# Mutating a minibinder against a DNA primase

The target was DNA primase from Eubacteriales.

Target sequence: MNIFQEVKERVTAKQVAERYGLKVERNGMACCPFHNDKHPSMKIDQNYYCFACGAKGDAVNYVAVLFGLSQFEAAKKIIEDFSLGIPIEQPKRKQNSGFKKIEKVPTKEERIQFVQKKIDGWARDAANVLLRYLRWMEFWKEFYKPETMEAEWHPLFAEALQNESKISYLVDLLMFGTGEEILNFSGMEGRR

Starting binder sequence: NSSPPPAARSSLGGMLYYLARIIIRPVREHKDIAMPEQRADFREMLRFFISQAEGKEGFEELLEELRELLRALQEMAAADAQ

A model of the two together, with the target as the first chain:
């Protein structure tokens, strides 16, 4: 079960922004709520991007920044406020950040933290790879766009159209997910 | 729709296998990727997955496929330079 992907598939950044009071013009532009914006400088549709301050993200990120919530708490708020009926996974483990130094032999806790740091570094590298893939998928959607949707699709147009949201979700998971969330996804990958 | 090998089911190895299978799909099926810059980016992506899969039990077939695809893109780069 993948709460962030399910939320992203059901609501857009535009929908959540409008729900929480943002006026979005017909051209998809709005005044950015994250800086002192006097003119519409933020594009918002599936995701948001402010050309003035660089704020960007998906629907969950928008709510997280707007309300000062974690990504998980923001997803929960959206599920509740939009009555999406998505089951919510177990809460994350609580963090304790006390440290003690024992010479030469790492404790069990230190080994666990080392593995978690290794996952974080790997996740960032993998996310950067996927971001390059996303840029090419955006290019393929325009470059190989058929004259009509009834015409035969170029395979790379189809690839981009069918998989862009999945890759975008994986980037968000790798960049903003905890080690536990990343590992839980890996254990469930054969499902779909 | 294939399942990953048992060794690839380790938590991080499973994610690695999954991501590699996604990324290689366009290269495997459409080796004639249109732009030199696109091919260069795909070579770097393949190098990343090769470096992560190297030496891991259960990844032998994936590594072979990754290396074959990288080699194909490298040969195209030689043609692009001319």

All structures and effects on binding described here came from computer predictions, not laboratory measurements.

1. Carrying I23E, the binder was predicted to bind far worse than the starting design. Ile23, in the binder's first helix, had rested against the target's Leu130 and Tyr133, but with glutamate there the model found no reliable binding arrangement. Burying a charge among these largely nonpolar side chains was probably too costly, and the mutation was dropped.

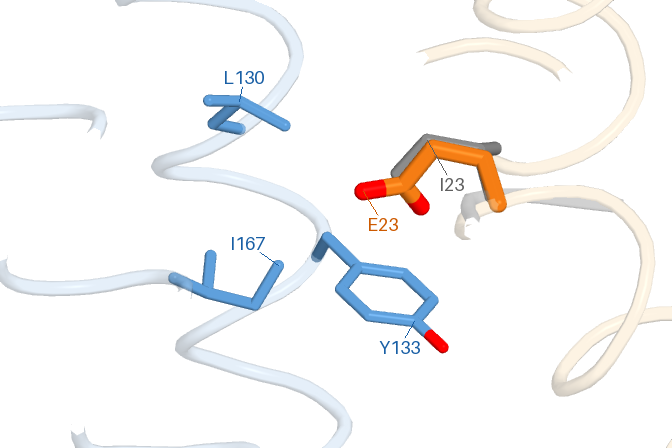
I23E laid onto the earlier pose near target Leu130, Tyr133 and Ile167, with the old side chain gray, the new one orange and target residues blue. Throughout, dashed lines are the polar contacts of just the one model drawn; the text counts only contacts that most of the models share.

2. In the model, Y18W appeared to leave the binder worse at binding the target. Tyr18, in the binder's first helix, had lain against target Leu170 and Phe185, whereas tryptophan met target Glu189 instead. Exchanging two hydrophobic partners for a charged one suggested that the larger ring fitted the site less well, so the tyrosine stayed.

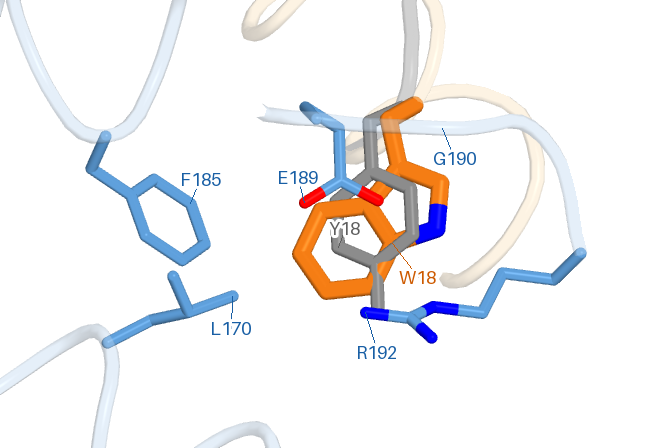
Y18W with target Leu170, Phe185 and Glu189, the old binder laid onto the new pose.

3. In this binder, L16S did not appreciably alter predicted binding. The leucine in the first helix had packed against target Trp122, and serine formed a hydrogen bond to the same residue. The polar contact may have offset the lost hydrophobic one. With nothing gained, the starting sequence remained the best design so far.

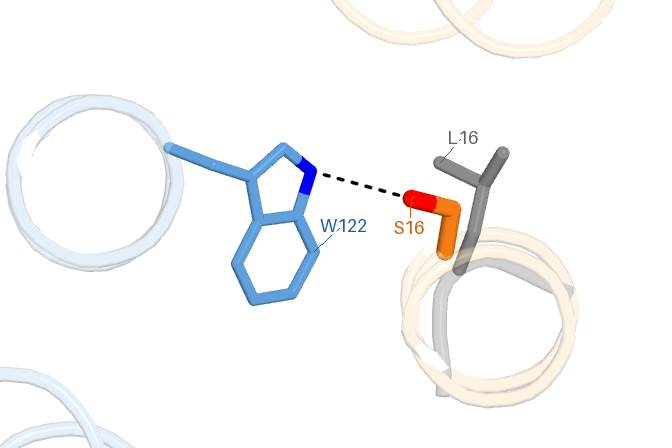
L16S beside target Trp122, the old binder laid onto the new pose.

4. With I23Y and M45Y, modelled binding was greatly impaired relative to the best design so far. Binder residue 23 kept target Tyr133 but traded Leu130 for Val129. In the second helix, residue 45 kept target Val129, left Tyr133 and hydrogen-bonded to Arg132. Binder Asp41 and Phe42 also lost packing against target Trp136 and Trp140, respectively. Two bulky rings may have crowded the interface, and neither was retained.

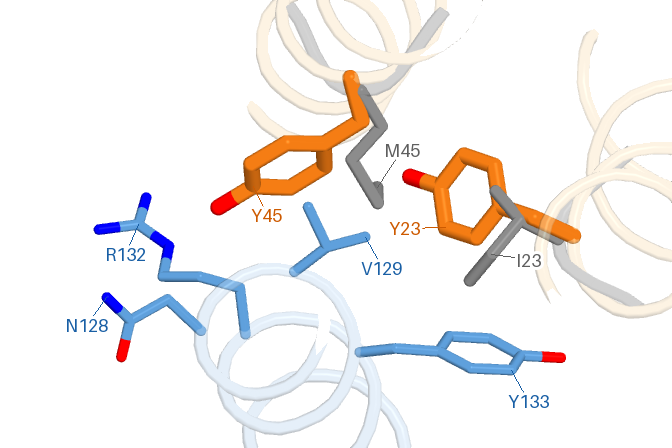
I23Y and M45Y with target Val129, Arg132 and Tyr133, the old binder laid onto the new pose.

5. L19K with F49H appeared, in the model, to leave the binder far worse at binding. Leu19 in its first helix had touched target Leu130, and Phe49 in its second had touched target Val129. The variant could not be placed with confidence and was discarded. Both mutations brought polar groups to a hydrophobic patch, so either could have been responsible.

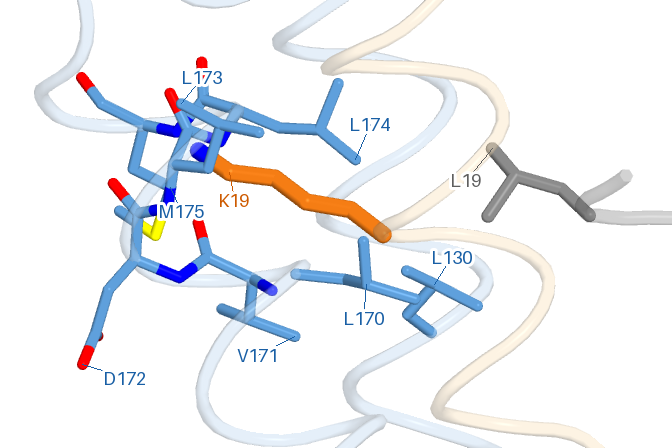
L19K laid onto the earlier pose near target Leu130, Leu170 and Leu174.

6. In this binder, L19S with F42L sharply reduced predicted binding. Binder Leu19 had contacted target Leu130, while Phe42, in the second helix, had met target Tyr133, Trp136 and Trp140. No dependable complex emerged, and the pair was rejected. A small polar serine plausibly left a hydrophobic space unfilled, although its effect was not isolated.

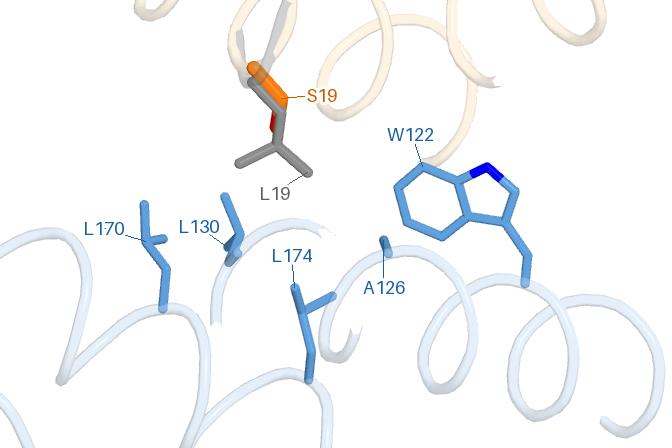
L19S laid onto the earlier pose near target Trp122, Leu130 and Leu170.

7. Carrying L19S and F42I, the binder was expected to bind far more weakly than the best design so far. Again there was no trustworthy pose from which to read new contacts, and neither mutation was kept. The similar results with leucine and isoleucine at binder position 42 pointed toward the shared serine, without proving it the cause.

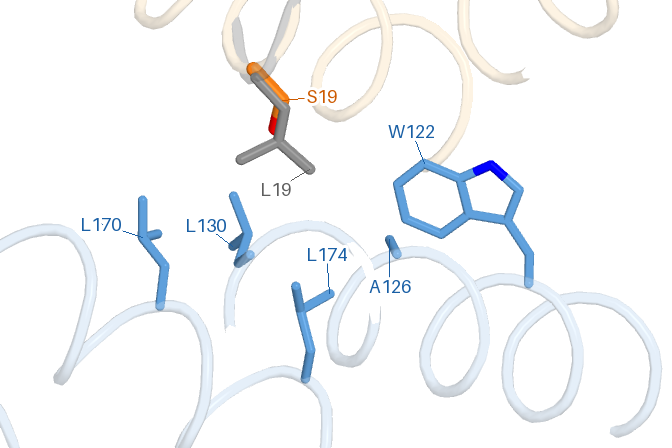
L19S laid onto the earlier pose among target Ala126, Leu130 and Leu174.

8. In the model, S11G appeared to make the binder better at binding the target. Ser11, in the loop before the binder's first helix, had leaned against target Leu183, and glycine instead made a backbone-to-backbone hydrogen bond with it. Having no side chain, glycine can adopt conformations that are difficult for other residues, which may have let the two main chains meet. This variant became the best design so far.

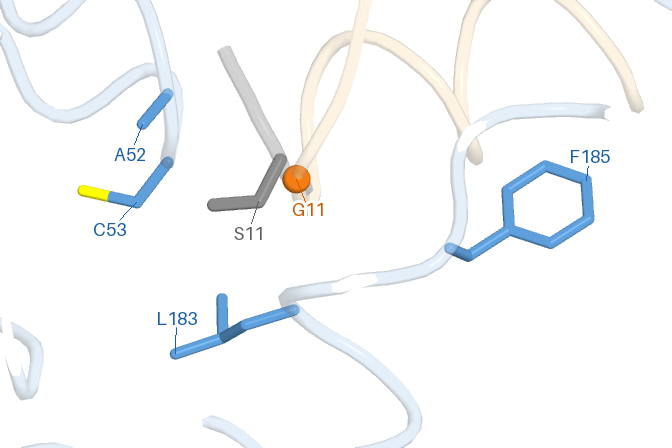
S11G with target Ala52, Leu183 and Phe185, the old binder laid onto the new pose.

9. Added to the S11G binder, E37K and D41A greatly reduced computed binding. Both original residues, in the second helix, had packed against target Trp136. Binder Asp41 had also hydrogen-bonded to it and formed a salt bridge with target Arg132. The variant had no reliable pose and was set aside. Removing two negative charges and adding a positive one probably suited the arginine's surroundings poorly.

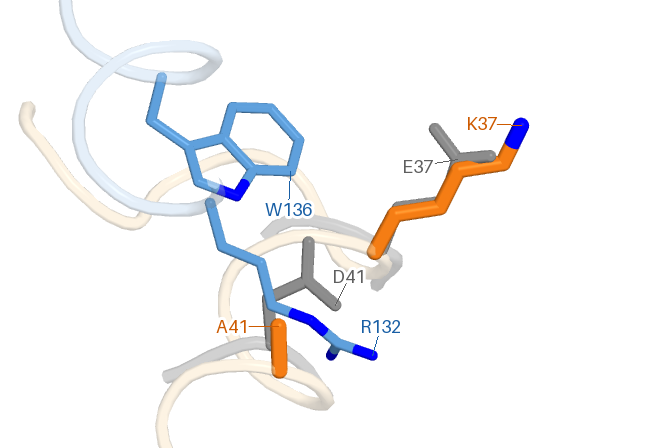
E37K and D41A laid onto the earlier pose near target Arg132 and Trp136.

10. With M15L and Q38P, predicted binding fell far below that of the best design so far. Leu15, in the binder's first helix, kept target Trp122 and Phe185 but lost Leu174. In the second helix, proline gave up glutamine's packing against target Trp136 and its hydrogen bond to Trp140. Nearby binder Met35 and Glu37 lost contacts too, although Ile33 gained some. Proline may also have distorted the helix, making it the likelier culprit, but both mutations were dropped.

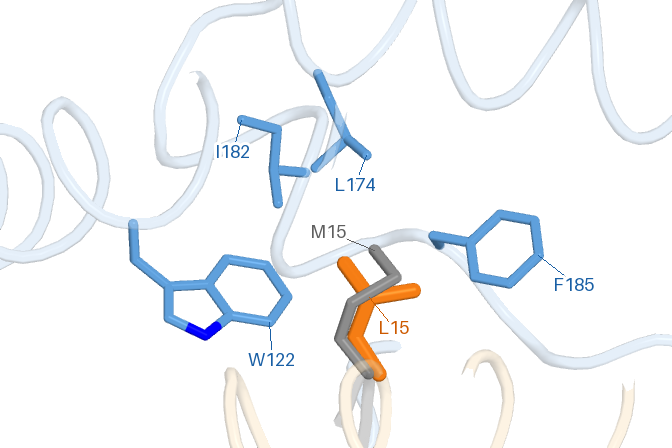
M15L with target Trp122, Leu174 and Phe185, the old binder laid onto the new pose.

11. In the model, Q38T with F42Y seemed to leave the binder much worse at binding. Binder Thr38 still touched target Trp136 but lacked the hydrogen bond to Trp140, perhaps because threonine was too short. Binder Tyr42 only grazed target Tyr133, where phenylalanine had met an aromatic cluster. The missing hydrogen bond echoed the previous variant, though the two mutations could not be judged separately. Neither went forward.

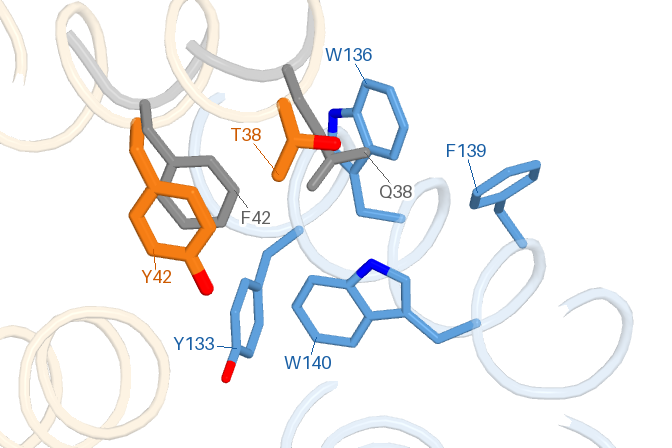
Q38T and F42Y with target Tyr133, Trp136, Phe139 and Trp140.

12. In this binder, L12Y with F49V reduced predicted binding. Leu12, in the first helix, had nestled among target Ile119, Trp122 and Leu183, while tyrosine kept only Trp122, adding a hydrogen bond to it. Binder Val49 no longer held steady contact with target Val129. The binder shifted, and its Ile23 and Met45 came away from target Tyr133. The new bond apparently could not repay the lost packing, and the variant was rejected.

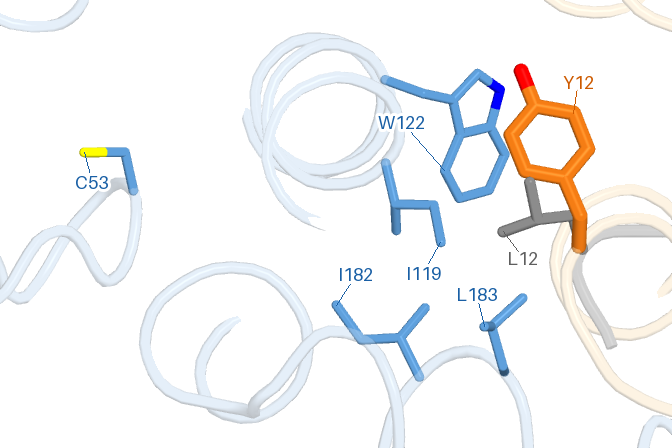
L12Y with target Ile119, Trp122 and Leu183.

13. Carrying L19K and I33V, the binder was severely impaired in modelled binding compared with the best design so far. No convincing complex was found, and both mutations were discarded. Binder Ile33, in the first helix, had made no lasting target contact, whereas Leu19 had packed against target Leu130. This second poor result with lysine suggested that position 19 needed a nonpolar side chain.

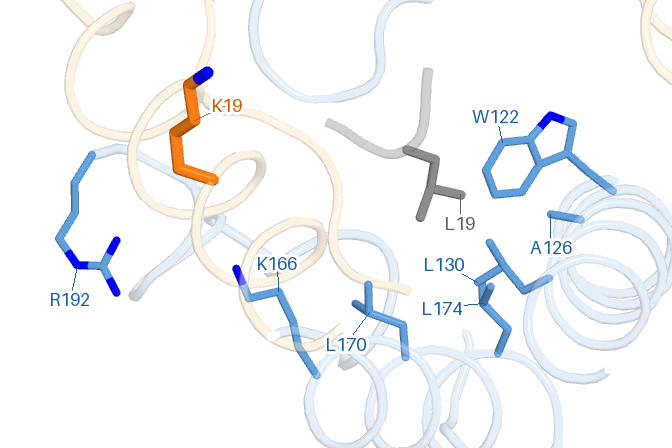
L19K laid onto the earlier pose near target Leu130, Lys166 and Leu170.

14. Tried on the S11G background, I23E appeared in the model to leave the binder far worse at binding. The isoleucine had rested on target Tyr133, and glutamate once more left the binder without a credible placement. The altered loop evidently could not make up for a charge at this hydrophobic site, so the isoleucine stayed.

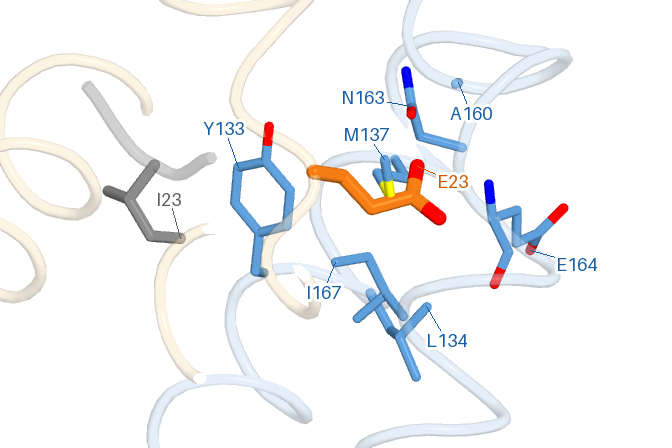
I23E laid onto the earlier pose near target Tyr133, Leu134 and Ile167.

15. In this binder, S10Y left predicted binding about the same. The loop serine had only brushed target Phe51, Leu183 and Phe185, while tyrosine packed against target His39 and Ser186. Binder Tyr18 also reached target Lys166, and binder Asp41 gained a salt bridge with target Arg135. The contacts did not explain the lack of benefit, and the mutation was not adopted.

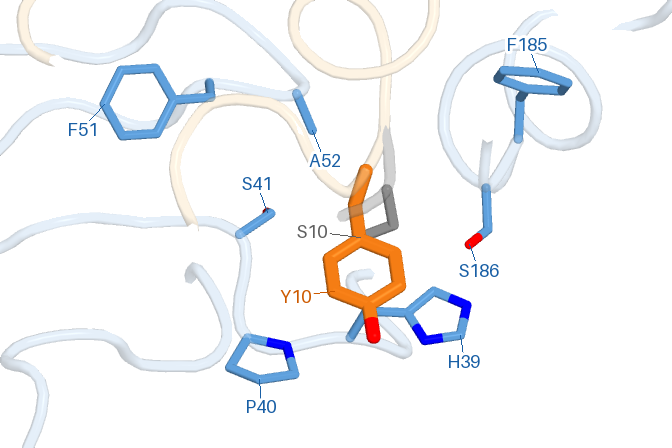
S10Y with target His39, Phe51, Phe185 and Ser186.

16. With M15Y, the binder was predicted to bind far less well than the best design so far. Tyrosine kept target Trp122 and Phe185 and exchanged Leu174 for Leu173 and Ile182. Farther away, the salt bridge to target Arg132 passed from binder Asp41 to Glu44, and binder Phe42 lost target Trp136. A rigid ring replacing flexible methionine may have disturbed how the helices sat. The mutation was dropped.

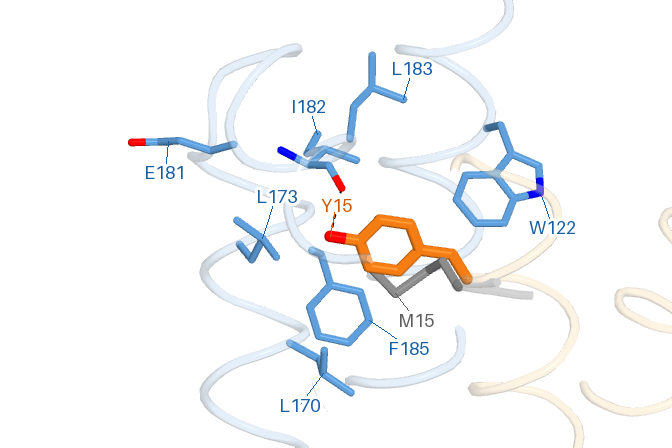
M15Y with target Trp122, Leu173, Ile182 and Phe185.

17. In the model, M15L with F42D appeared to leave the binder better at binding the target. Binder Leu15 held target Trp122 and Phe185 but not Leu174, and Asp42 gave up phenylalanine's aromatic contacts without forming steady new ones. Elsewhere, binder Leu19 reached target Leu170, and binder His30 packed against and hydrogen-bonded to target Glu159. Binder Pro26 and Phe49 lost target Tyr133 and Val129, respectively. The gains may have outweighed the losses, but the contacts gave no clear explanation, and neither mutation could be credited alone. Both were kept.

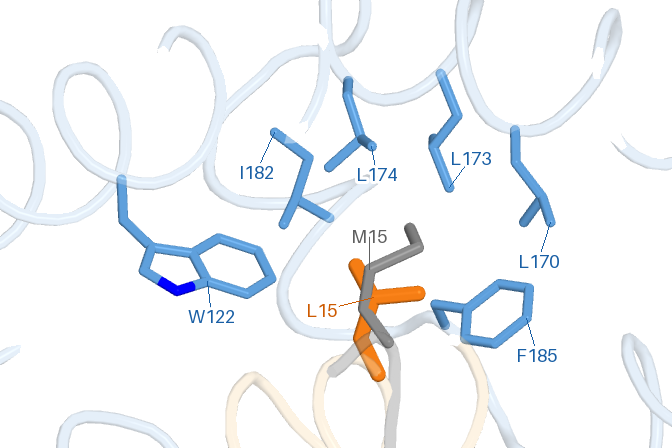
M15L with target Trp122, Leu170, Leu174 and Phe185.

The best design overall carried S11G, M15L and F42D. Its interface was modelled with confidence, and it was predicted to bind far better than the start.

Final binder sequence: NSSPPPAARSGLGGLLYYLARIIIRPVREHKDIAMPEQRADDREMLRFFISQAEGKEGFEELLEELRELLRALQEMAAADAQ

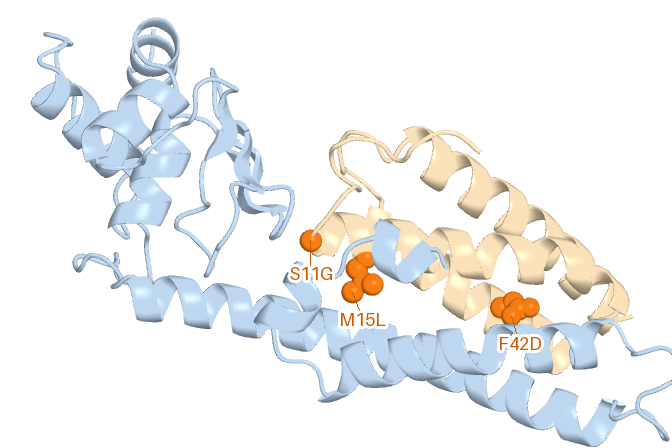
The final complex, with the target pale blue, the binder pale orange and the side chains that differ from the start as orange spheres.

The predictions favored a binder that covered the target's hydrophobic helical surface with moderately sized nonpolar side chains. In the first helix, leucines at 12 and 15 met target Trp122, Leu19 met target Leu130 and Leu170, and Ile23 met target Tyr133. Tyrosine was preferred to tryptophan at binder position 18, while position 16 tolerated serine. From the second helix, Met45 and Phe48 covered the area around target Val129.

Around this core, the favored polar contacts were a backbone hydrogen bond from binder Gly11 to target Leu183, a hydrogen bond from binder Gln38 to target Trp140, and binder Asp41 beside target Arg132 and Trp136. Binder Arg25 and His30 also engaged target Glu159. Binder position 42 needed no aromatic ring, at least alongside Leu15.

The predictions argued against glutamate at binder position 23 and tyrosine at 15. Less directly, because the evidence came from paired mutations, they disfavored lysine or serine at 19, tyrosine at 12, 23 or 45, proline or threonine at 38, and removal of the acidic pair at 37 and 41.